# Fitting a nanobody to a response regulator receiver domain

A surface that mixes oily side chains with charged ones poses a chemical problem. Covering the oily parts releases water and pays for binding, but covering a charge costs energy unless it gets a suitable partner. The largely helical site considered here, on a response regulator receiver domain protein from Alphaproteobacteria, presented that mixture.

Target sequence: MTAADPTCLRNKRILVVEDEMLIALAYEDMLTGLGCVPIGPAPSVERALLLLDDHVPDAAILDGNLNGQLSTPVAQRLCDGNIPFLLVTGYETMATADPVLRHARRVSKPVNPRRLLAEMVQAFCAC

Starting nanobody, 118 residues: QVQLQESGGGLVQAGGSLRLSCAGSGRDFSGYIFAWFRQAPGKEREFVSSINIRRGRIVYRDSVKGRFTIARDNAANAVYLQMNSLKPEDTAVYYCAAFDLLDFGEYWGQGTQVTVSS

Here is the predicted structure of the unmutated complex.
């Protein structure tokens, strides 16, 4: 088994929190192609929290900034539920982020799809 | 370099039909998602429909399911949006967008006006 084998992602329910619709569509397409079950996309903190009221995802891909709002409340809710997540962010968000965002496993913008997959395998498939 | 050109907009009576076209140029689009968005005056741009060019996976906004059909013509580097049973609330500028799945680059057309009279 290779270190980057994506078969471990199959059937994982993955919440997508992303305010840019084309990026969210690309995430859903990638997740579906991997055999994952996308939840969302949620374009805002409020919508993401509503989805978390109704679902318990196995993992999440979380943008650090949603229409100018930091995604701290969503990240905190995920941490409280022991749900692993990847934070997609630019460097400026790191300097101002709350501790839950600063300590999160992150993928820097601009997003490279091959790098994103590798980070998902490492973060979501660890036992 | 990547260019998208919409056509097929116009004025139509409620209950009527229009077919929008989006022609892409400058590149092979087999690794792309094409999408239609719309924006009514004073409203935020909203998603309408998308198609993954290689895989054929289609998504619709709930409010257009059963009335709108997206299709691709890979030989023409084009996607189409067949809009049936049009309602006044479908009135908007319709934008074609393309999203590169290899590098997440996005490209937008200039938009085409659709007006549905009651």

All structures and outcomes here came from computation, and none was measured. Numbering runs sequentially along each chain rather than following an antibody scheme. Each round mutated the working design, meaning the best nanobody so far.

## Round 1: L101Q + L102M

In the binder's CDR3 loop, Leu101 rested on target Ala26, and Leu102 grazed target Pro113. The predicted verdict on the pair was destabilizing for binding.

The variant could not be placed reliably on the target. A polar glutamine may have suited Ala26 poorly, but neither mutation was tested alone.

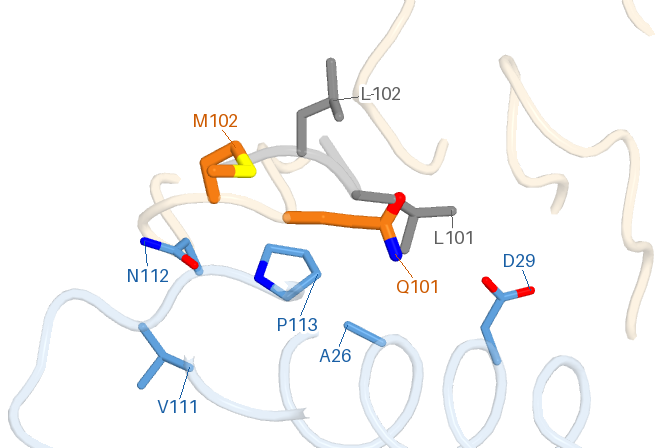
L101Q + L102M near target Ala26 and Pro113, with old side chains in gray, new ones in orange and target residues in blue. In every panel, a dashed line is a polar contact in that particular model; the text goes by what most predictions agree on, which may be fewer bonds.

## Round 2: I33W + F104M

Ile33 in CDR1 touched target Leu25 and Asp29, while Phe104 in CDR3 lay against target Ala26, Tyr27, Val111 and Pro113. In this variant, the modelled association was weaker than in the working design.

No trustworthy binding geometry emerged. Crowding by tryptophan and loss of the ring at 104 were both plausible causes.

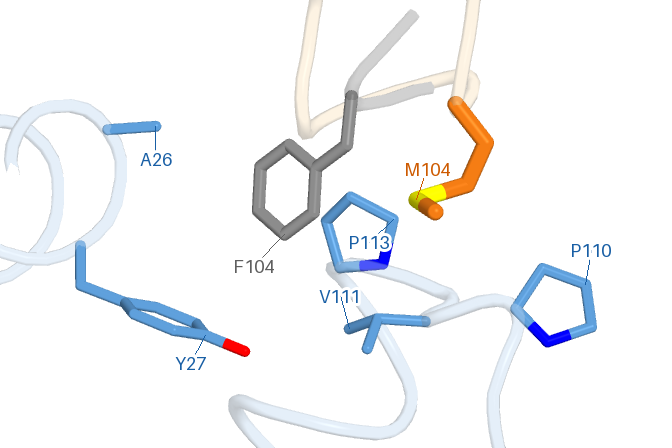
F104M beside target Ala26, Tyr27, Val111 and Pro113.

## Round 3: S50W

Ser50 in CDR2 sat against target Leu25. The tryptophan variant was predicted to bind less tightly than the working design.

Its placement was uncertain, but the large indole ring probably needed more room than serine had left.

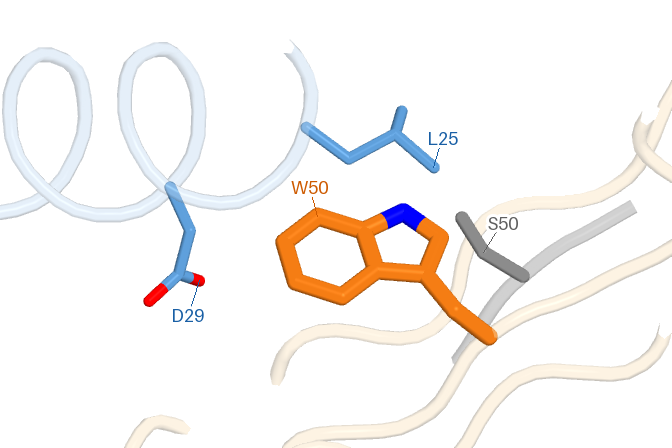
S50W with target Leu25 and Asp29.

## Round 4: F104Y + E106R

Phe104 covered the target patch around Tyr27. Glu106, also in CDR3, touched target Leu22 and lay close to target Glu20, another negative charge. This variant's computed binding was far stronger, and it became the working design.

Arg106 kept the Leu22 contact and formed a salt bridge with Glu20, whereas Tyr104 made no lasting contact. Binder Ile33 also traded target Leu25 for Ala26. Turning repulsion into attraction was the likeliest explanation, although the two mutations were not separated.

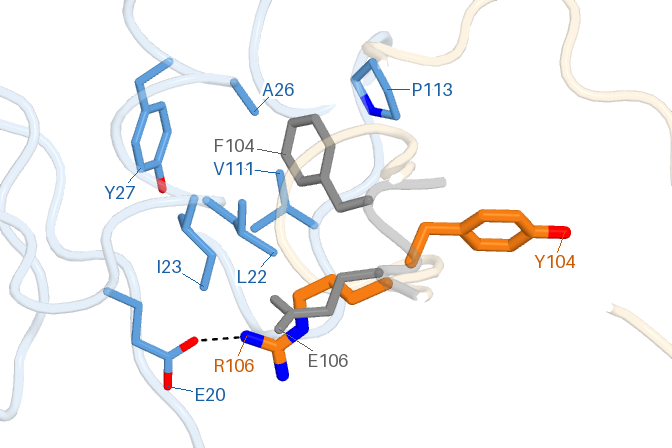
F104Y + E106R with target Glu20, Leu22, Tyr27 and their neighbors.

## Round 5: L101N + R106N

Leu101 now touched target Ala26 and Pro113, and Arg106 engaged target Glu20 and Leu22. Following the two mutations, the nanobody was expected to bind far less tightly.

The model offered no dependable arrangement. Short, neutral asparagines presumably replaced neither leucine's oily surface nor arginine's charge and reach.

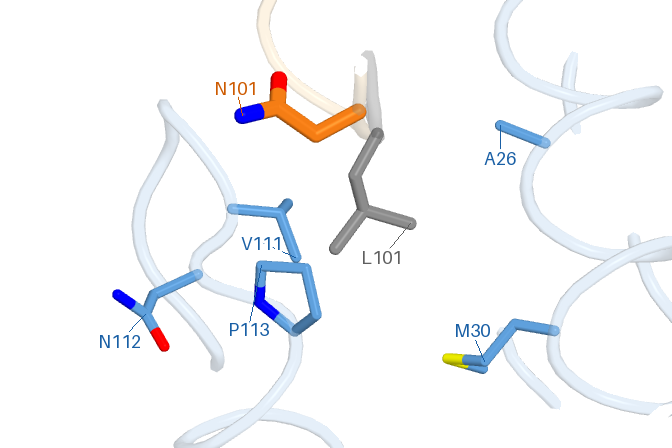
L101N near target Ala26, Met30 and Pro113.

## Round 6: D103Y + R106K

Asp103 in CDR3 had no consistent partner, while Arg106 paired with target Glu20. The computed verdict was neutral for binding, so the working design stood.

Tyr103 only brushed target Pro110. Lys106 preserved both the salt bridge and the packing against target Leu22, suggesting that either long, positive side chain could serve.

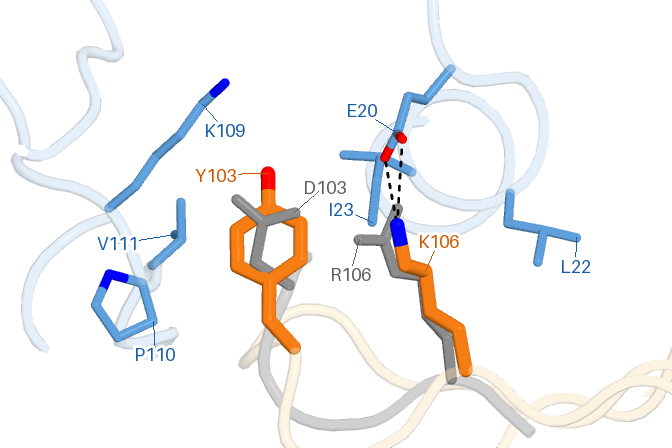
D103Y + R106K with target Glu20, Leu22 and Pro110.

## Round 7: F99W + L101T

Phe99 in CDR3 lay over target Leu22, Leu25 and Ala26, and Leu101 met target Ala26 and Pro113. In this variant, the predicted hold on the target was weaker.

Trp99 kept the same partners, but Thr101 merely skimmed Ala26. In CDR2, Arg57 switched its salt bridge from target Asp29 to Glu28, and binder Arg54 took over Asp29. Lost packing at 101 or extra bulk at 99 could have been responsible.

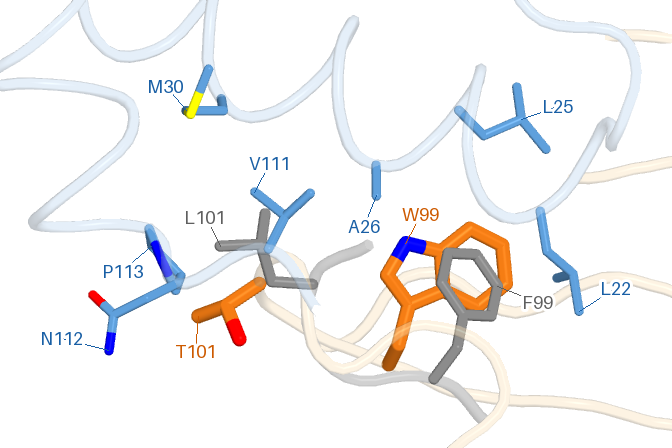
F99W + L101T with target Leu22, Leu25, Ala26 and Pro113.

## Round 8: I33E + L102G

Ile33 contacted target Ala26 and Asp29, and Leu102 just reached target Val111. This variant was predicted to bind far less tightly than the working design.

Its contacts could not be assigned with confidence. Glu33 may have repelled Asp29, and glycine may have loosened CDR3.

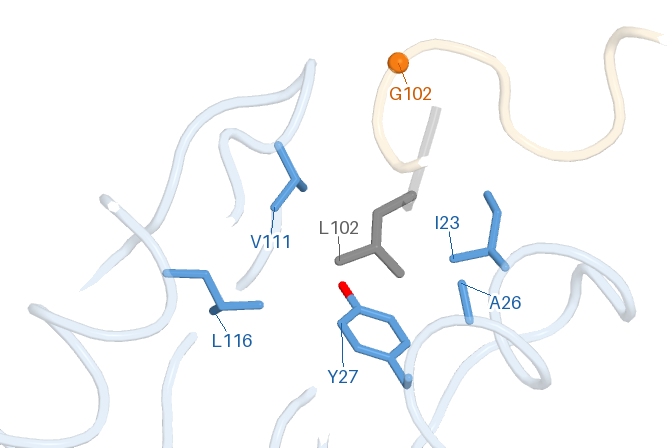
L102G, with the variant laid onto the earlier design's pose, near target Tyr27 and Val111.

## Round 9: I33L + L102E

Again, Ile33 started against target Ala26 and Asp29, with Leu102 grazing target Val111. For this pair, modelled binding was stronger, and both mutations were carried forward.

Leu33 added target Leu25 to its contacts, and Glu102 formed a salt bridge with target Arg114. Elsewhere, binder Tyr104 settled onto target Tyr27 and Val111, and framework Arg45 reached target Met21. Better packing and the new charge pair may both have helped.

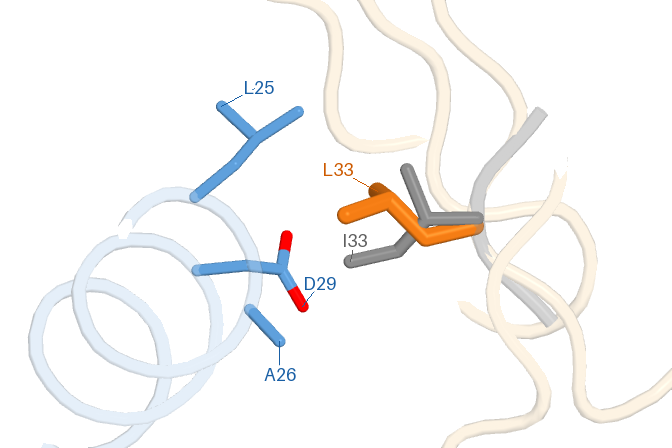
I33L against target Leu25, Ala26 and Asp29.

## Round 10: S50G + Y104R

Ser50 lightly touched target Leu25, while Tyr104 covered target Tyr27, Val111 and Pro113. After these mutations, the nanobody was expected to bind far less tightly.

No reliable complex emerged. Arginine probably brought a charge to a mostly nonpolar patch, though glycine's flexibility could have contributed.

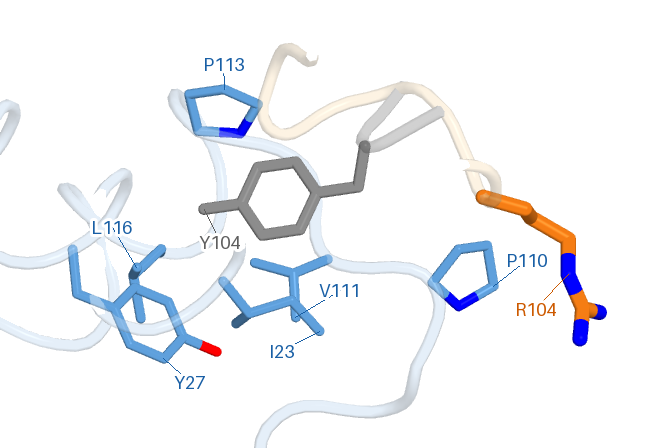
Y104R, with the variant superimposed on the earlier design's pose, near target Tyr27, Val111 and Pro113.

## Round 11: A98L

Ala98, at the base of CDR3, made glancing contact with target Leu22. The prediction rated leucine here as destabilizing for binding.

Leu98 found no steady partner, so the contacts explained little. Its bulk may have disturbed the loop itself.

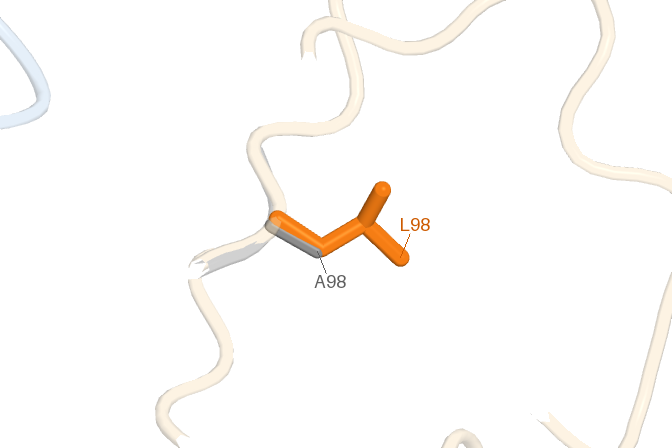
A98L, with no target residue close enough to draw.

## Round 12: R57Y + E102W

Arg57 formed a salt bridge with target Asp29, hydrogen-bonded to that residue's backbone and touched target Thr32. Glu102 paired with target Arg114. In this variant, the computed association was far weaker.

Tyr57 lay against target Glu28 and Thr32, and Trp102 spread across target Ala26, Tyr27, Met30, Val111 and Pro113. Binder Arg55 took over Asp29, while binder Tyr104 lost Tyr27. The broad aromatic packing apparently could not repay the loss of the original charge pairs and neighboring contacts.

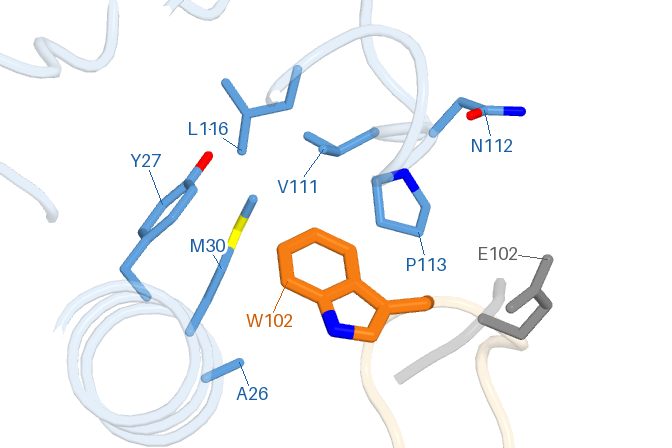
E102W among target Ala26, Tyr27, Met30, Val111 and Pro113.

## Round 13: L33F

Leu33 sat on target Leu25, Ala26 and Asp29. The phenylalanine variant was predicted to bind less tightly.

Phe33 touched the same residues, but contacts shifted elsewhere. CDR3 gained some, while binder Tyr104 left target Tyr27 and binder Arg57 lost its hydrogen bond to the Asp29 backbone. The rigid ring may have fitted the helix less comfortably than leucine.

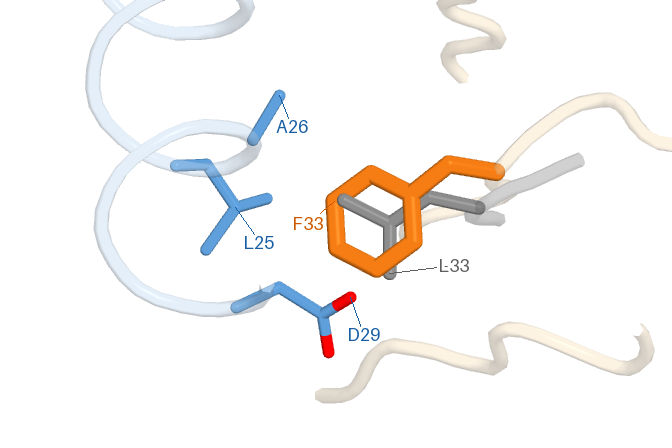
L33F against target Leu25, Ala26 and Asp29.

## Round 14: D103T

Asp103 still made no persistent contact with the target. With threonine there, computed binding was stronger, and the variant became the working design.

Thr103 had no steady partner either, and binder Arg57 lost its hydrogen bond to the backbone of target Asp29, so the contacts did not explain the gain. An effect on loop shape was possible.

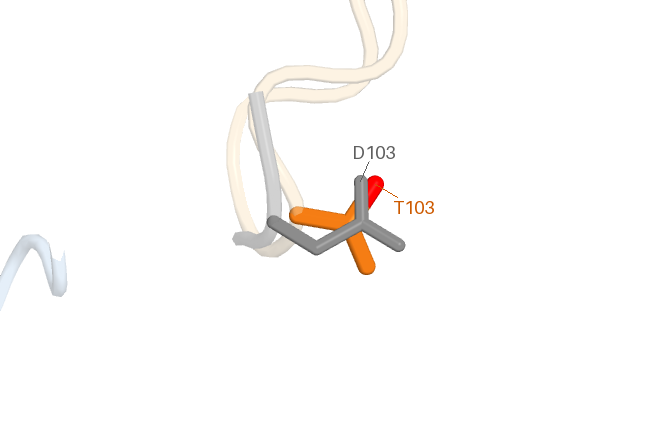
D103T, with no target residue within drawing distance.

## Round 15: F99I

Phe99 now rested on target Leu22, Ile23 and Ala26. Following F99I, the nanobody was expected to bind more tightly, and the mutation was kept.

Ile99 retained those partners, while binder Leu101 gained target Ala26 and binder Tyr104 gained target Ile23 and Ala26. The smaller side chain probably let the loop sit closer, consistent with the poorer showing of the variant containing Trp99.

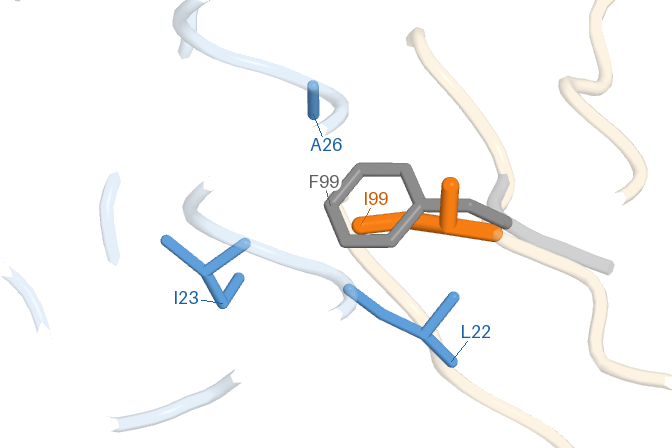
F99I against target Leu22, Ile23 and Ala26.

## Round 16: N52L

Asn52 in CDR2 touched target Asp29 and hydrogen-bonded to it. In the leucine variant, the modelled grip on the target was weaker.

Leu52 still met Asp29 but could not supply the hydrogen bond, and framework contacts shifted. The carboxylate likely paid a price for exchanging a polar partner for an oily one.

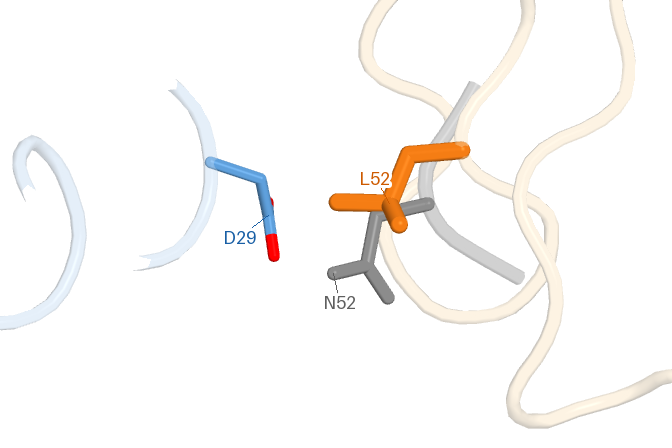
N52L beside target Asp29.

## Round 17: N52R + R106I

Asn52 hydrogen-bonded to target Asp29, while Arg106 paired with target Glu20 and lay along Leu22 and Ile23. This variant was predicted to bind less tightly than the working design.

Arg52 made a salt bridge with Asp29. Ile106 kept the packing but touched Glu20 without balancing its charge. The new bridge may have been worth less than the lost one, though neither mutation was isolated.

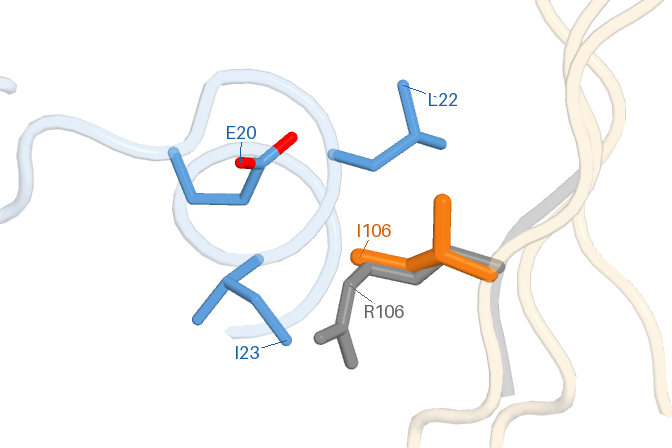
R106I with target Glu20, Leu22 and Ile23.

## The final design

The best design came from round 15 and carried I33L + F99I + L102E + D103T + F104Y + E106R. Its predicted binding was far stronger than the starting nanobody's, and its interface was modelled with confidence.

Final sequence: QVQLQESGGGLVQAGGSLRLSCAGSGRDFSGYLFAWFRQAPGKEREFVSSINIRRGRIVYRDSVKGRFTIARDNAANAVYLQMNSLKPEDTAVYYCAAIDLETYGRYWGQGTQVTVSS

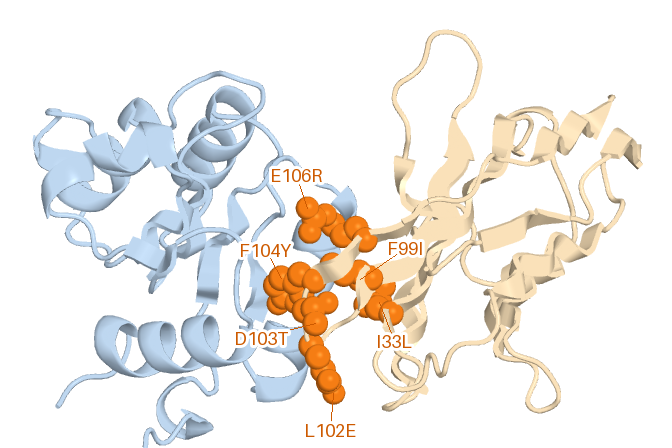
The final complex, with the target in pale blue, the binder in pale orange and side chains that differ from the start as orange spheres.

## What this target wants

The predictions favored a close-fitting nonpolar core. Binder Leu33, Ile99 and Leu101 covered the target helix around Leu22, Leu25 and Ala26, supported by the unmutated framework residues Phe37, Phe47 and Trp108. An aromatic ring at binder position 104 suited target Tyr27, Val111 and Pro113.

Around that core, they favored partners for the target's acids: a long, positive side chain at binder position 106 for Glu20, and binder Asn52 and Arg57 for Asp29. Binder Glu102 arrived in a favorable pair, though its bridge to target Arg114 was not among the final contacts. Threonine beat aspartate at binder position 103 without steadily touching the target.

The predictions disfavored extra bulk at binder positions 33, 50 and 98, phenylalanine relative to isoleucine at 99, and leucine at 52. Paired mutations argued more tentatively against polar residues at 101, a charge at 33 or 104, and losing the positive charge at 106.